# Reading a Nanobody Interface: GCN5 N-acetyltransferase from Streptococcus pseudoporcinus

The target is the GCN5 N-acetyltransferase of Streptococcus pseudoporcinus, possibly just one domain of it. Enzymes of this family transfer an acetyl group from acetyl-CoA to their substrates.

Target sequence: MGHVTVFAEDADKTEGSFACMVVIRELDSSEVDRVAEIWLKMNKITHDYIDSSFWDKNLAEVRSQFLESEIYVAVDKQNICGFIGLTGEFVAGLFVETHYQSKGIGKQLLNTAKHYHTHLDLHVYSANQKAIKFYLSQGFEIDSVGVDASTNQKEYLLSW

The binder is a nanobody, a single antibody domain that makes contact mainly through three loops, CDR1 to CDR3.

Starting binder sequence: QVQLQESGGGLVQAGGSLRLSCAASGNTRYTGSIGWYRQAPGKEREFVAAIKFWGPPHYADSVKGRFTISRDNAKNTVYLQMNSLKPEDTAVYYCASWGGEYWGQGTQVTVSS

Predicted starting complex, target first:
């Protein structure tokens, strides 16, 4: 399971049904703990086969990385419910809280990144068909295939 | 285009520590996932550890608990802290980009008994 996932999921259904009206804006530095909380929760859910304490131990390091990253948040009535983070042109993560999934928030976050960038790259495991389908529907293309040596899993480099 | 430069190798007594650095530059599509590999004489190159942006580090079973991989994105550098070194850790250590397309020149680590 790649770190660029994936709770921004079923865009085909969202485009055919309805979209959630949220405000997309830049992260304020005072909100770093909130996005770190989302990062923590979503990874524990996605990687339930990993000891939860692993994510807790890595939180401080990831929090410091957020302070140096380009981050946009999705806000519903003052509640941050998702975010997208970039390092340069690379999408490091796209997270939408469970209750807010399948409502078009992932697409809105990604469109914000597209507004400020002329090119985007990301990695996604080939086994993660839901994320792949989403990104392909958003105009990404498979650029190349590699193997994540640490997991021996096939990954795609997707590019917009 | 990616460039990777290892440093920090050397000779150390068993039980000692070394810290390797991999300075990376170039397209973030390849430097967002950096791995350490090692190759002892007469053996195949083997995976040691890897780290991605915002993700958990991964380790080979043979080094878990002794080695720690980390990254400093401001310096675009990945580190391998190697503690409790054993003679069997003796090898040339390489850093490599995502997909194995770009490799550093390697740095020698020698652990004496």
């Amino acid at each position: 399971m790649g770190h660029v996932t994936v709770f921004a999921e079923d865009a085909d259904k969202t485009e055919g049904s309805f979209a959630c009206m949220v405000v997309i804006r830049e992260l304020d530095s005072s909100e770093v703990d909130r996005v770190a909380e989302i990062w923590l929760k979503m990874n524990k859910i996605t990687h339930d086969y990993i000891d939860s304490s692993f994510w807790d131990k890595n939180l401080a390091e990831v929090r410091s990385q957020f302070l140096e990253s380009e981050i946009y948040v999705a806000v519903d009535k003052q509640n941050i419910c998702g975010f997208i983070g970039l390092t340069g042109e690379f999408v490091a993560g796209l997270f939408v809280e469970t209750h807010y999934q399948s409502k078009g928030i992932g697409k809105q976050l990604l469109n914000t990144a597209k507004h400020y960038h002329t090119h985007l790259d990301l990695h996604v495991y080939s086994a993660n068909q839901k994320a792949i389908k989403f990104y392909l529907s958003q105009g990404f293309e498979i650029d190349s295939v590699g193997v994540d040596a640490s997991t021996n899993q096939k990954e795609y480099l997707l590019s917009w | 285009q990616v460039q990777l430069q290892e440093s920090g190798g050397g000779l150390v007594q068993a039980g000692g520590s070394l810290r390797l650095s991999c300075a990376a530059s170039g397209n973030t599509r390849y430097t967002g996932s950096i791995g350490w590999y090692r190759q002892a004489p007469g053996k195949e190159r083997e995976f040691v550890a890897a780290i991605k942006f915002w993700g958990p580090p991964h380790y080979a079973d043979s080094v878990k608990g002794r080695f720690t991989i980390s990254r400093d994105n401001a310096k675009n550098t990945v580190y391998l802290q190697m503690n409790s070194l054993k003679p069997e850790d003796t090898a040339v250590y390489y850093c490599a980009s995502w997909g194995g397309e770009y490799w550093g020149q390697g740095t020698q680590v020698t652990v004496s008994s």

Numbering runs sequentially along each chain. The site on the target has two characters. One side is greasy, with Trp39, Phe54, Trp55 and Phe66 on helices and Phe90 and Ala92 on strands. The other is more polar and acidic, with Asp121, Asp143, Asp148 and Glu155. No structure or binding effect described here was measured in a laboratory; all of them come from a structure prediction model. In each round, mutations are made to the current best design, called the template.

## Round 1

Problem: Two CDR2 residues of the binder change, W54F + P56V. I'm curious whether this pair is predicted to leave the target bound more firmly than the template does.

Solution: Yes, more firmly, by prediction, and the double mutant becomes the template. Trp54 sits in a pocket lined by the target's Gln65, Phe66, Ser69, Gly85 and Ala92. Phe54 stays there with fewer neighbors, and its backbone bonds to Gln65 as well as Trp39. Val56 keeps Pro56's contacts with the target's Phe54 and Trp55 and adds Trp39. Perhaps the smaller aromatic ring fits the pocket more easily, but the two changes are not separated.

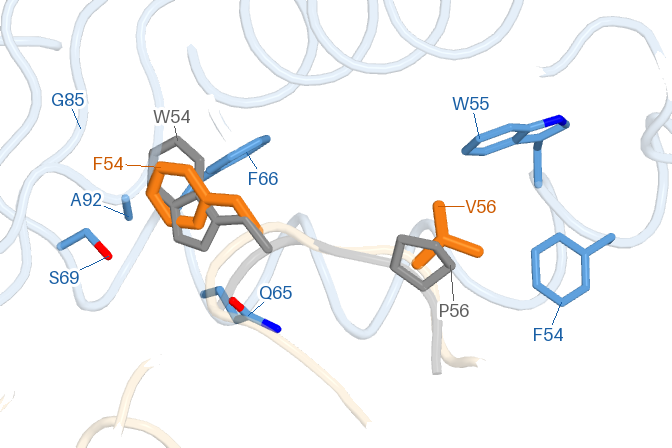
W54F + P56V, with the old side chains in gray, the new ones in orange and the target's Phe54, Trp55, Gln65, Phe66, Ser69, Gly85 and Ala92 in blue. Each close-up shows one of several predicted models, with close polar atoms joined by dashes; the text goes by what most predictions agree on, which may be fewer bonds.

## Round 2

Problem: One mutation falls in each loop: N27G in CDR1, V56S in CDR2 and G99P in CDR3. Does N27G + V56S + G99P disrupt the binder's predicted association with the target?

Solution: Yes, association is predicted to be badly disrupted, and the template stays. The model no longer settles on a clear placement, so the new contacts cannot be read. In the template, Val56 lies against the target's Trp39, Phe54 and Trp55, while Asn27 and Gly99 make only marginal contact. Serine is smaller and more polar than valine, a likely poor match for those aromatic rings, though any of the three could be responsible.

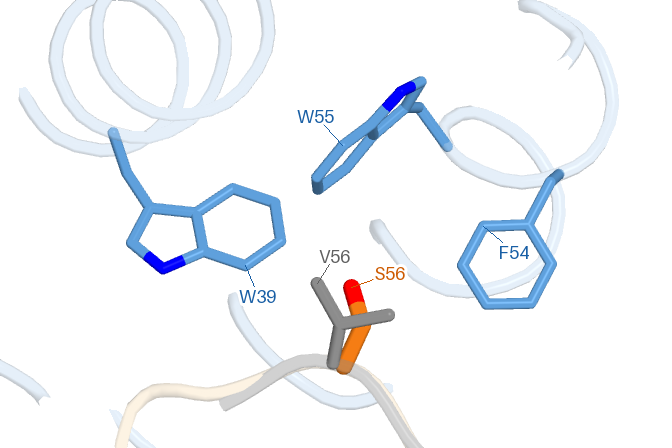
V56S laid onto the earlier design's pose, near the target's Trp39, Phe54 and Trp55.

## Round 3

Problem: Two CDR2 residues and one CDR3 residue change, F53E + H58L + W98Y. Sort the set into one of three predicted bins: stronger binder, weaker binder, or no change.

Solution: Weaker binder, by a large predicted margin; the template is kept. Phe53 covers the target's Thr87, Phe90 and Ala92, His58 touches Ser150, and Trp98 spans His123, Val145, Gly146, Tyr156 and Leu157 while hydrogen-bonding to Glu155. The model gives no reliable pose for the mutant. Placing glutamate's charge in Phe53's greasy surroundings is a plausible cause, but the set cannot be untangled.

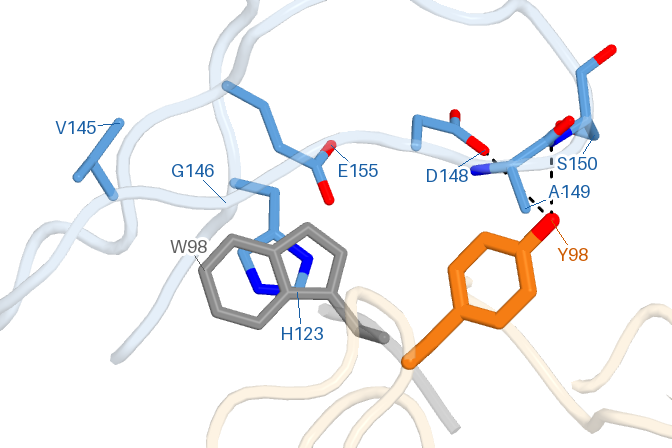
W98Y, near the target's His123, Val145, Gly146, Asp148, Ala149, Ser150 and Glu155.

## Round 4

Problem: Two CDR2 neighbors change, F53D + G55Q. Is the target predicted to be held more firmly than by the template?

Solution: No, much less firmly, according to the model, so the template carries on. This time the contacts remain readable. Asp53 hydrogen-bonds to the target's Thr87 and still touches it, but the contacts with Phe90 and Ala92 are gone. Gln55 only grazes Val62, Gln65 and Ala92, where Gly55 grazed Trp39. Elsewhere, the binder's Arg29 loses its backbone bond to His123, and Asn73 loses its contacts with Gln65. A short charged side chain probably replaces Phe53's greasy contact poorly.

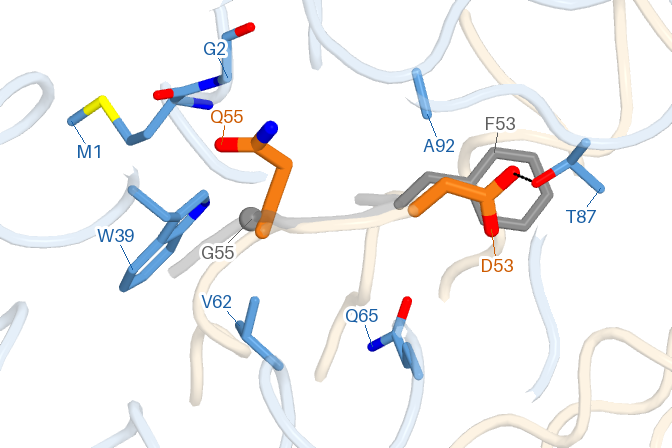
F53D + G55Q, near the target's Met1, Gly2, Trp39, Val62, Gln65, Thr87 and Ala92.

## Round 5

Problem: One CDR2 residue and one CDR3 residue change, V56L + W98Y. Does the pair disrupt the predicted association?

Solution: Yes, association is predicted to be severely disrupted, and the template does not move. Val56 sits against the target's Trp39, Phe54 and Trp55; Trp98 makes the broad contact described in Round 3. Neither replacement can be placed with confidence. Tyrosine can still hydrogen-bond, but its smaller ring may cover less of the surface. W98Y has now appeared in two failing sets, which is suggestive but not proof.

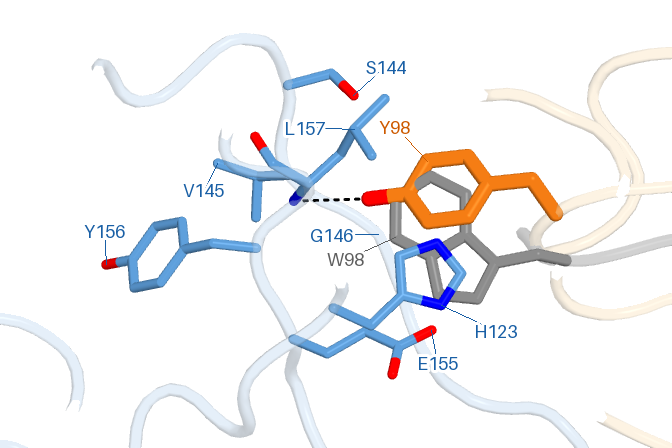
W98Y, near the target's His123, Ser144, Val145, Gly146, Glu155, Tyr156 and Leu157.

## Round 6

Problem: R29L in CDR1 joins F54I in CDR2. Sort R29L + F54I by prediction: stronger binder, weaker binder, or no change.

Solution: Weaker binder, again by a wide predicted margin; the template is unchanged. Arg29 forms salt bridges with the target's Asp121 and Asp143, hydrogen-bonds to Ser159, and bonds to His123 through its backbone. Phe54 fills the pocket around Gln65 and Phe66. The mutant has no dependable pose. Leucine cannot pair with the two aspartates, which may explain much of the loss, but F54I is also a suspect.

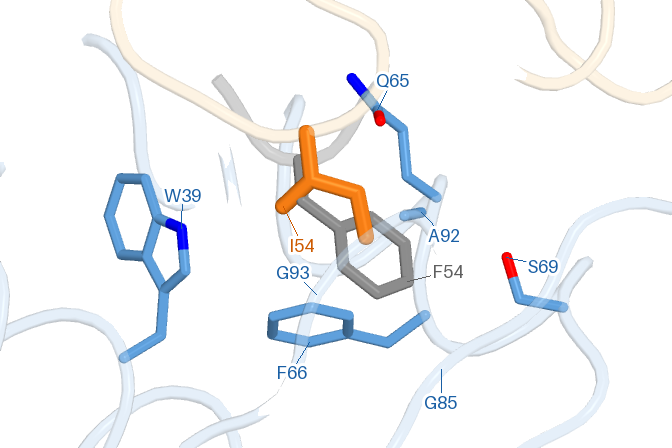
F54I laid onto the earlier design's pose, near the target's Trp39, Gln65, Phe66, Ser69, Gly85, Ala92 and Gly93.

## Round 7

Problem: T28V in CDR1 is combined with G55A and H58E in CDR2. Is T28V + G55A + H58E predicted to bind more firmly than the template?

Solution: Yes, more firmly, in the model's estimate, and this triple mutant becomes the template. Val28 rests against the target's Phe90, which Thr28 only brushed. Glu58 keeps His58's contact with Ser150 and adds Met1 and Gly2. Ala55, like Gly55, makes only light contact. Asn73 loses its contacts with Gln65, so not every change is a gain. Valine's greasier side chain plausibly suits Phe90, though no single mutation can claim the result.

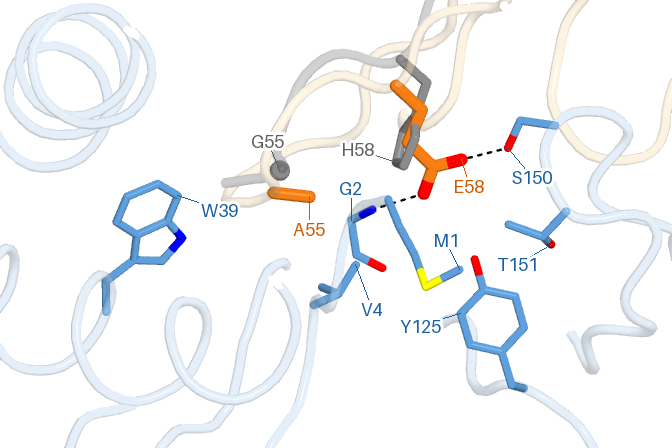
H58E + G55A, near the target's Met1, Gly2, Val4, Trp39, Tyr125, Ser150 and Thr151.

## Round 8

Problem: G32A in CDR1 and K52R in CDR2 are made together. Does G32A + K52R disrupt the predicted association?

Solution: No, association is predicted to be promoted, and the pair enters the template. Gly32 had no steady partner; Ala32 touches the target's Phe90. Arg52 keeps both of Lys52's salt bridges, to Asp148 and Glu155, and exchanges contact with Val4 for contact with His3. The extra methyl group beside Phe90 may help, while position 52 keeps the positive charge its acidic partners call for.

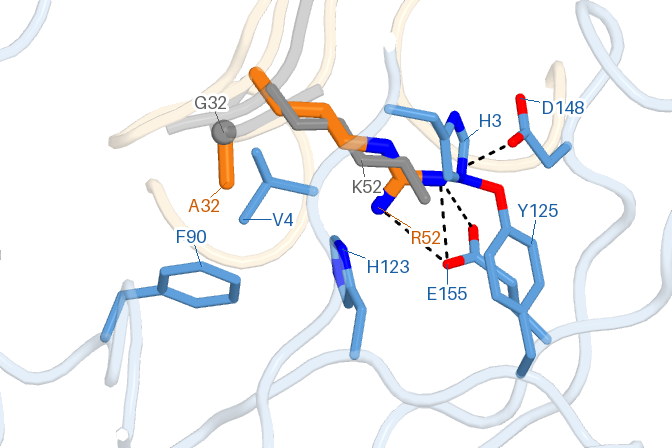
K52R + G32A, near the target's His3, Val4, Phe90, His123, Tyr125, Asp148 and Glu155.

## Round 9

Problem: R29L in CDR1 returns, now with F54G in CDR2. Sort R29L + F54G by prediction: stronger binder, weaker binder, or no change.

Solution: Weaker binder, with a large predicted drop, and the template holds. Arg29 still bridges to the target's Asp121 and Asp143, and Phe54 still occupies the pocket formed by Gln65, Phe66, Ser69, Gly85 and Ala92. With both replaced, no clear pose emerges. Glycine has no side chain to fill that pocket, a likely contributor alongside the lost charge at position 29.

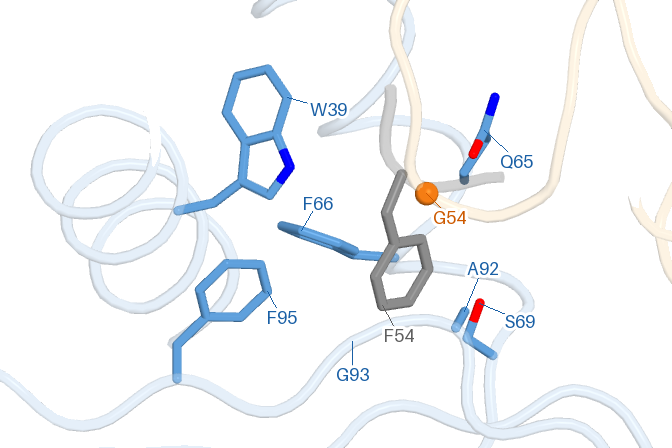
F54G, near the target's Trp39, Gln65, Phe66, Ser69, Ala92, Gly93 and Phe95.

## Round 10

Problem: Two CDR1 residues and one CDR2 residue change, R29H + A32H + E58N. Is the target predicted to be bound more firmly than by the template?

Solution: No, far less firmly, the model predicts, and the template survives. Arg29 has its salt bridges to lose, Ala32 its contact with the target's Phe90, and Glu58 its contacts with Met1, His3 and Ser150. The model finds no convincing arrangement for the mutant. Histidine is mostly uncharged at neutral pH, so it is probably a weaker partner for Asp121 and Asp143. The other two mutations may matter too.

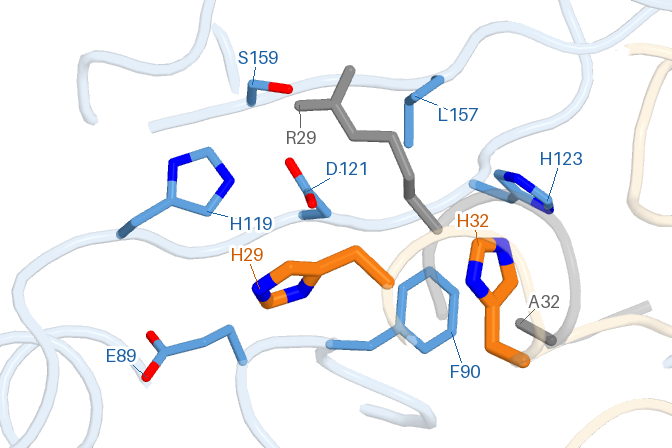
R29H + A32H, near the target's Glu89, Phe90, His119, Asp121, His123, Leu157 and Ser159.

## Round 11

Problem: Three consecutive CDR2 residues change, F53G + F54I + A55M. Does this disrupt the predicted association?

Solution: Yes, association is predicted to be strongly disrupted; the template remains. Phe53 touches the target's Thr87, Phe90 and Ala92, Phe54 fills the neighboring pocket, and Ala55 just reaches Trp39. None of the replacements has a trustworthy position. Losing two aromatic side chains at once probably strips away much of the greasy contact, but the share owed to each mutation is unknown.

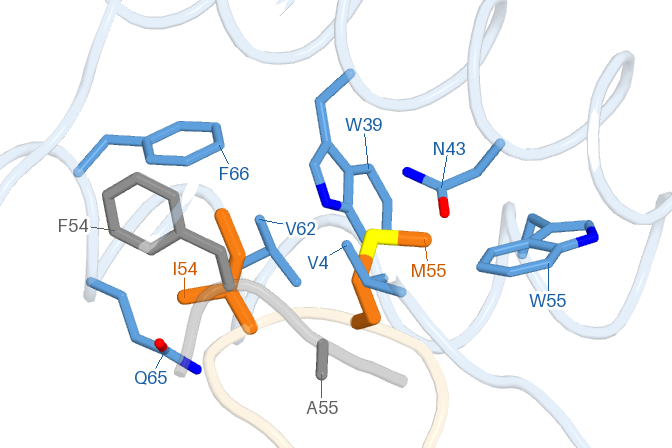
F54I + A55M laid onto the earlier design's pose, near the target's Val4, Trp39, Asn43, Trp55, Val62, Gln65 and Phe66.

## Round 12

Problem: The mutations are S33A in CDR1, V56P in CDR2 and E101R in CDR3. Sort S33A + V56P + E101R by prediction: stronger binder, weaker binder, or no change.

Solution: Stronger binder, by prediction, and the triple mutant is the new template. Pro56, the residue of the starting design, keeps Val56's contacts with the target's Trp39, Phe54 and Trp55 and adds Asn58. Glu101 had no steady partner, whereas Arg101's side chain hydrogen-bonds to the backbone of Val145. Ala33 barely reaches His123. The new polar contact at position 101 may contribute, but the three effects are not isolated.

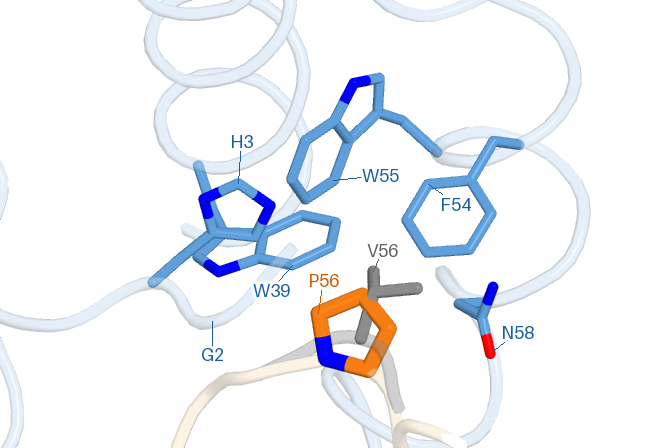
V56P, near the target's Gly2, His3, Trp39, Phe54, Trp55 and Asn58.

## Round 13

Problem: A32R in CDR1 joins R52M and P56Y in CDR2. Is A32R + R52M + P56Y predicted to grip the target more firmly than the template?

Solution: No, much less firmly, by prediction, and the template stays put. Ala32 touches the target's Phe90, Arg52 forms salt bridges with Asp148 and Glu155, and Pro56 lies among Trp39, Phe54, Trp55 and Asn58. The mutant's pose is too uncertain to interpret. Uncharged methionine cannot replace Arg52's salt bridges, a reasonable partial explanation.

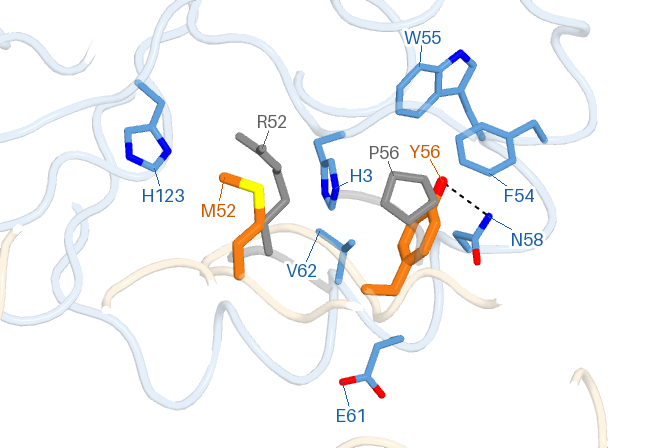
P56Y + R52M, near the target's His3, Phe54, Trp55, Asn58, Glu61, Val62 and His123.

## Round 14

Problem: Three adjacent CDR2 residues change, F54Y + A55G + P56K. Does the set disrupt the predicted association?

Solution: Yes, association is predicted to be heavily disrupted, leaving the template as it was. Phe54 is in its pocket, Ala55 lightly touches the target's Val62 and Gln65, and Pro56 sits against Trp39, Phe54, Trp55 and Asn58. The replacements have no reliable placement. Lysine's charge is probably unwelcome among those aromatic rings, but this set alone cannot clear F54Y or A55G.

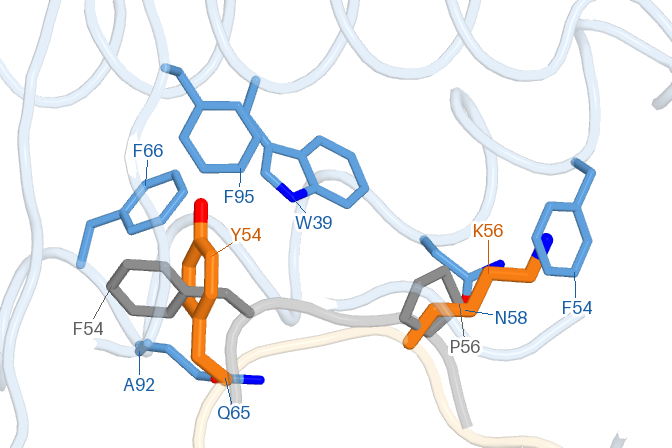
F54Y + P56K laid onto the earlier design's pose, near the target's Trp39, Phe54, Asn58, Gln65, Phe66, Ala92 and Phe95.

## Round 15

Problem: Y30G in CDR1 is combined with F54L and E58T in CDR2. Sort Y30G + F54L + E58T by prediction: stronger binder, weaker binder, or no change.

Solution: Weaker binder, and by a large predicted step; the template is retained. Leu54 keeps both backbone bonds but loses contact with the target's Ser69 and Gly93. Thr58 still touches Met1 and Ser150, trading Glu58's bond to the Met1 backbone for one to Ser150. Gly30 gives up a faint touch on Leu157. Val28 leaves Phe90, and Arg29 loses its backbone bond to His123 and its contact with Leu157. New polar contacts from Arg52 and Arg101 evidently do not compensate. Leucine's lack of an aromatic ring may be part of the cause.

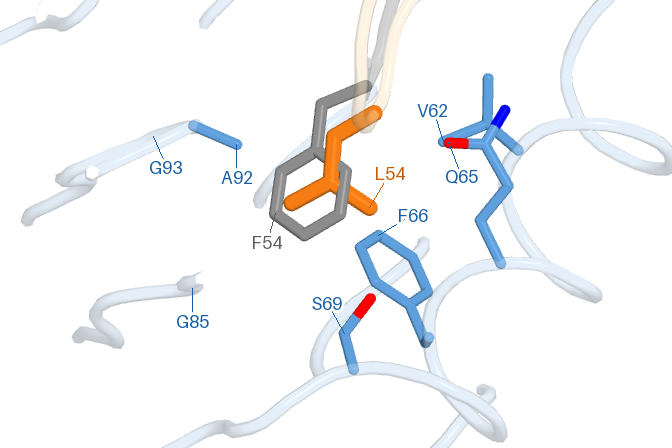
F54L, near the target's Val62, Gln65, Phe66, Ser69, Gly85, Ala92 and Gly93.

## Round 16

Problem: Two CDR2 residues change, F54Y + P57G. Is the target predicted to be held more firmly than by the template?

Solution: No, about as firmly, the model predicts, so the template is not replaced. Tyr54 keeps the backbone bonds and most of the pocket contacts, and hydrogen-bonds to the target's Ser69. Pro57 and Gly57 each make only faint contact. Phe53 gains Ala92, while Pro56 loses Trp39. Tyrosine keeps the aromatic ring and adds a hydroxyl, which probably explains why the pocket still accepts it.

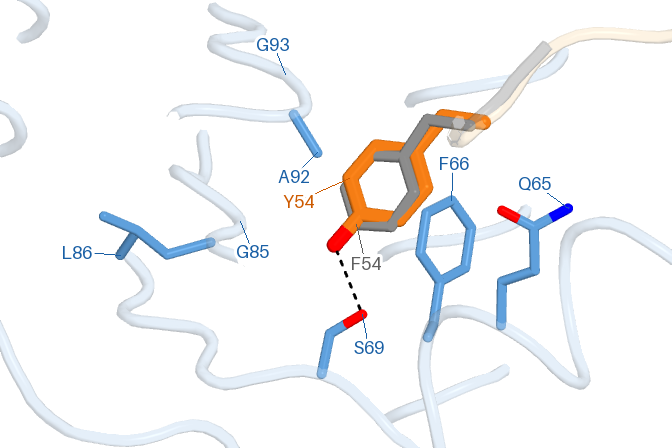
F54Y, near the target's Gln65, Phe66, Ser69, Gly85, Leu86, Ala92 and Gly93.

## Round 17

Problem: Two CDR2 residues change, R52L + A55M. Does the pair disrupt the predicted association?

Solution: Yes, association is predicted to be greatly disrupted, and the template stands. Leu52 touches the target's His3 but loses both salt bridges, to Asp148 and Glu155. Met55 gains contact with Met1 and Trp55. Val28 leaves Phe90, and Arg29 again loses its backbone bond to His123 and its contact with Leu157. Removing a positive charge that faces two acids is the likeliest reason, although A55M came with it.

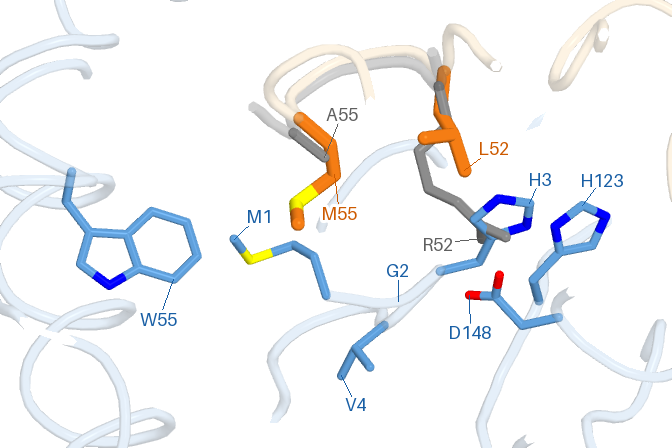
R52L + A55M, near the target's Met1, Gly2, His3, Val4, Trp55, His123 and Asp148.

## The Final Design

The overall best is the template set in Round 12. It is predicted to bind far better than the starting design, with a confident modelled interface.

Final binder sequence: QVQLQESGGGLVQAGGSLRLSCAASGNVRYTAAIGWYRQAPGKEREFVAAIRFFAPPEYADSVKGRFTISRDNAKNTVYLQMNSLKPEDTAVYYCASWGGRYWGQGTQVTVSS

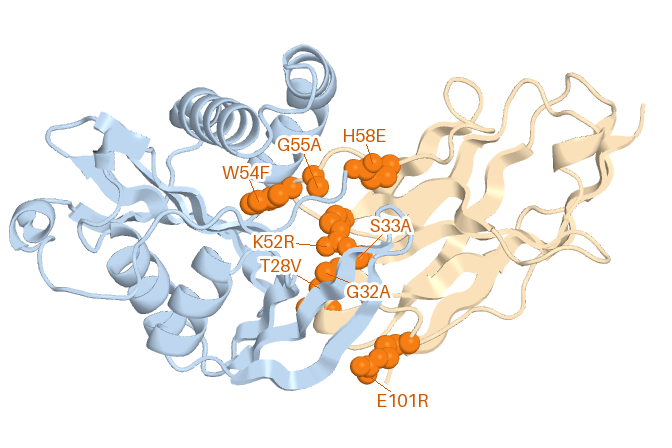
The whole final complex, with the target in pale blue, the binder in pale orange and the side chains that differ from the start as orange spheres.

## What This Target Wants from a Binder

The predictions favor an aromatic side chain at binder position 54, in the pocket around the target's Gln65, Phe66 and Ala92. Phenylalanine serves well and tyrosine about equally in Round 16, while isoleucine, leucine and glycine appear only in failing sets. Position 53 also favors phenylalanine, against Thr87 and Phe90; aspartate, glutamate and glycine all came with large predicted losses. At position 98, keep the broad tryptophan, since both sets with tyrosine failed.

The acidic side calls for positive charge. Arginine at position 29 faces Asp121 and Asp143, and lysine or arginine at position 52 faces Asp148 and Glu155. Every set that removed either charge was predicted to be far worse.

Position 56 accepts proline or valine beside Phe54 and Trp55 of the target; serine, leucine, tyrosine and lysine are best avoided. Small greasy residues at positions 28 and 32 suit Phe90, and glutamate at position 58 and arginine at position 101 add polar contacts. These four arrived in improving sets, so their separate worth is unproven. Position 55 is safest small: alanine came in with an improvement, while glutamine and methionine appear only in failures.

Most mutations were tested in company, so these are preferences drawn from predictions, not settled rules.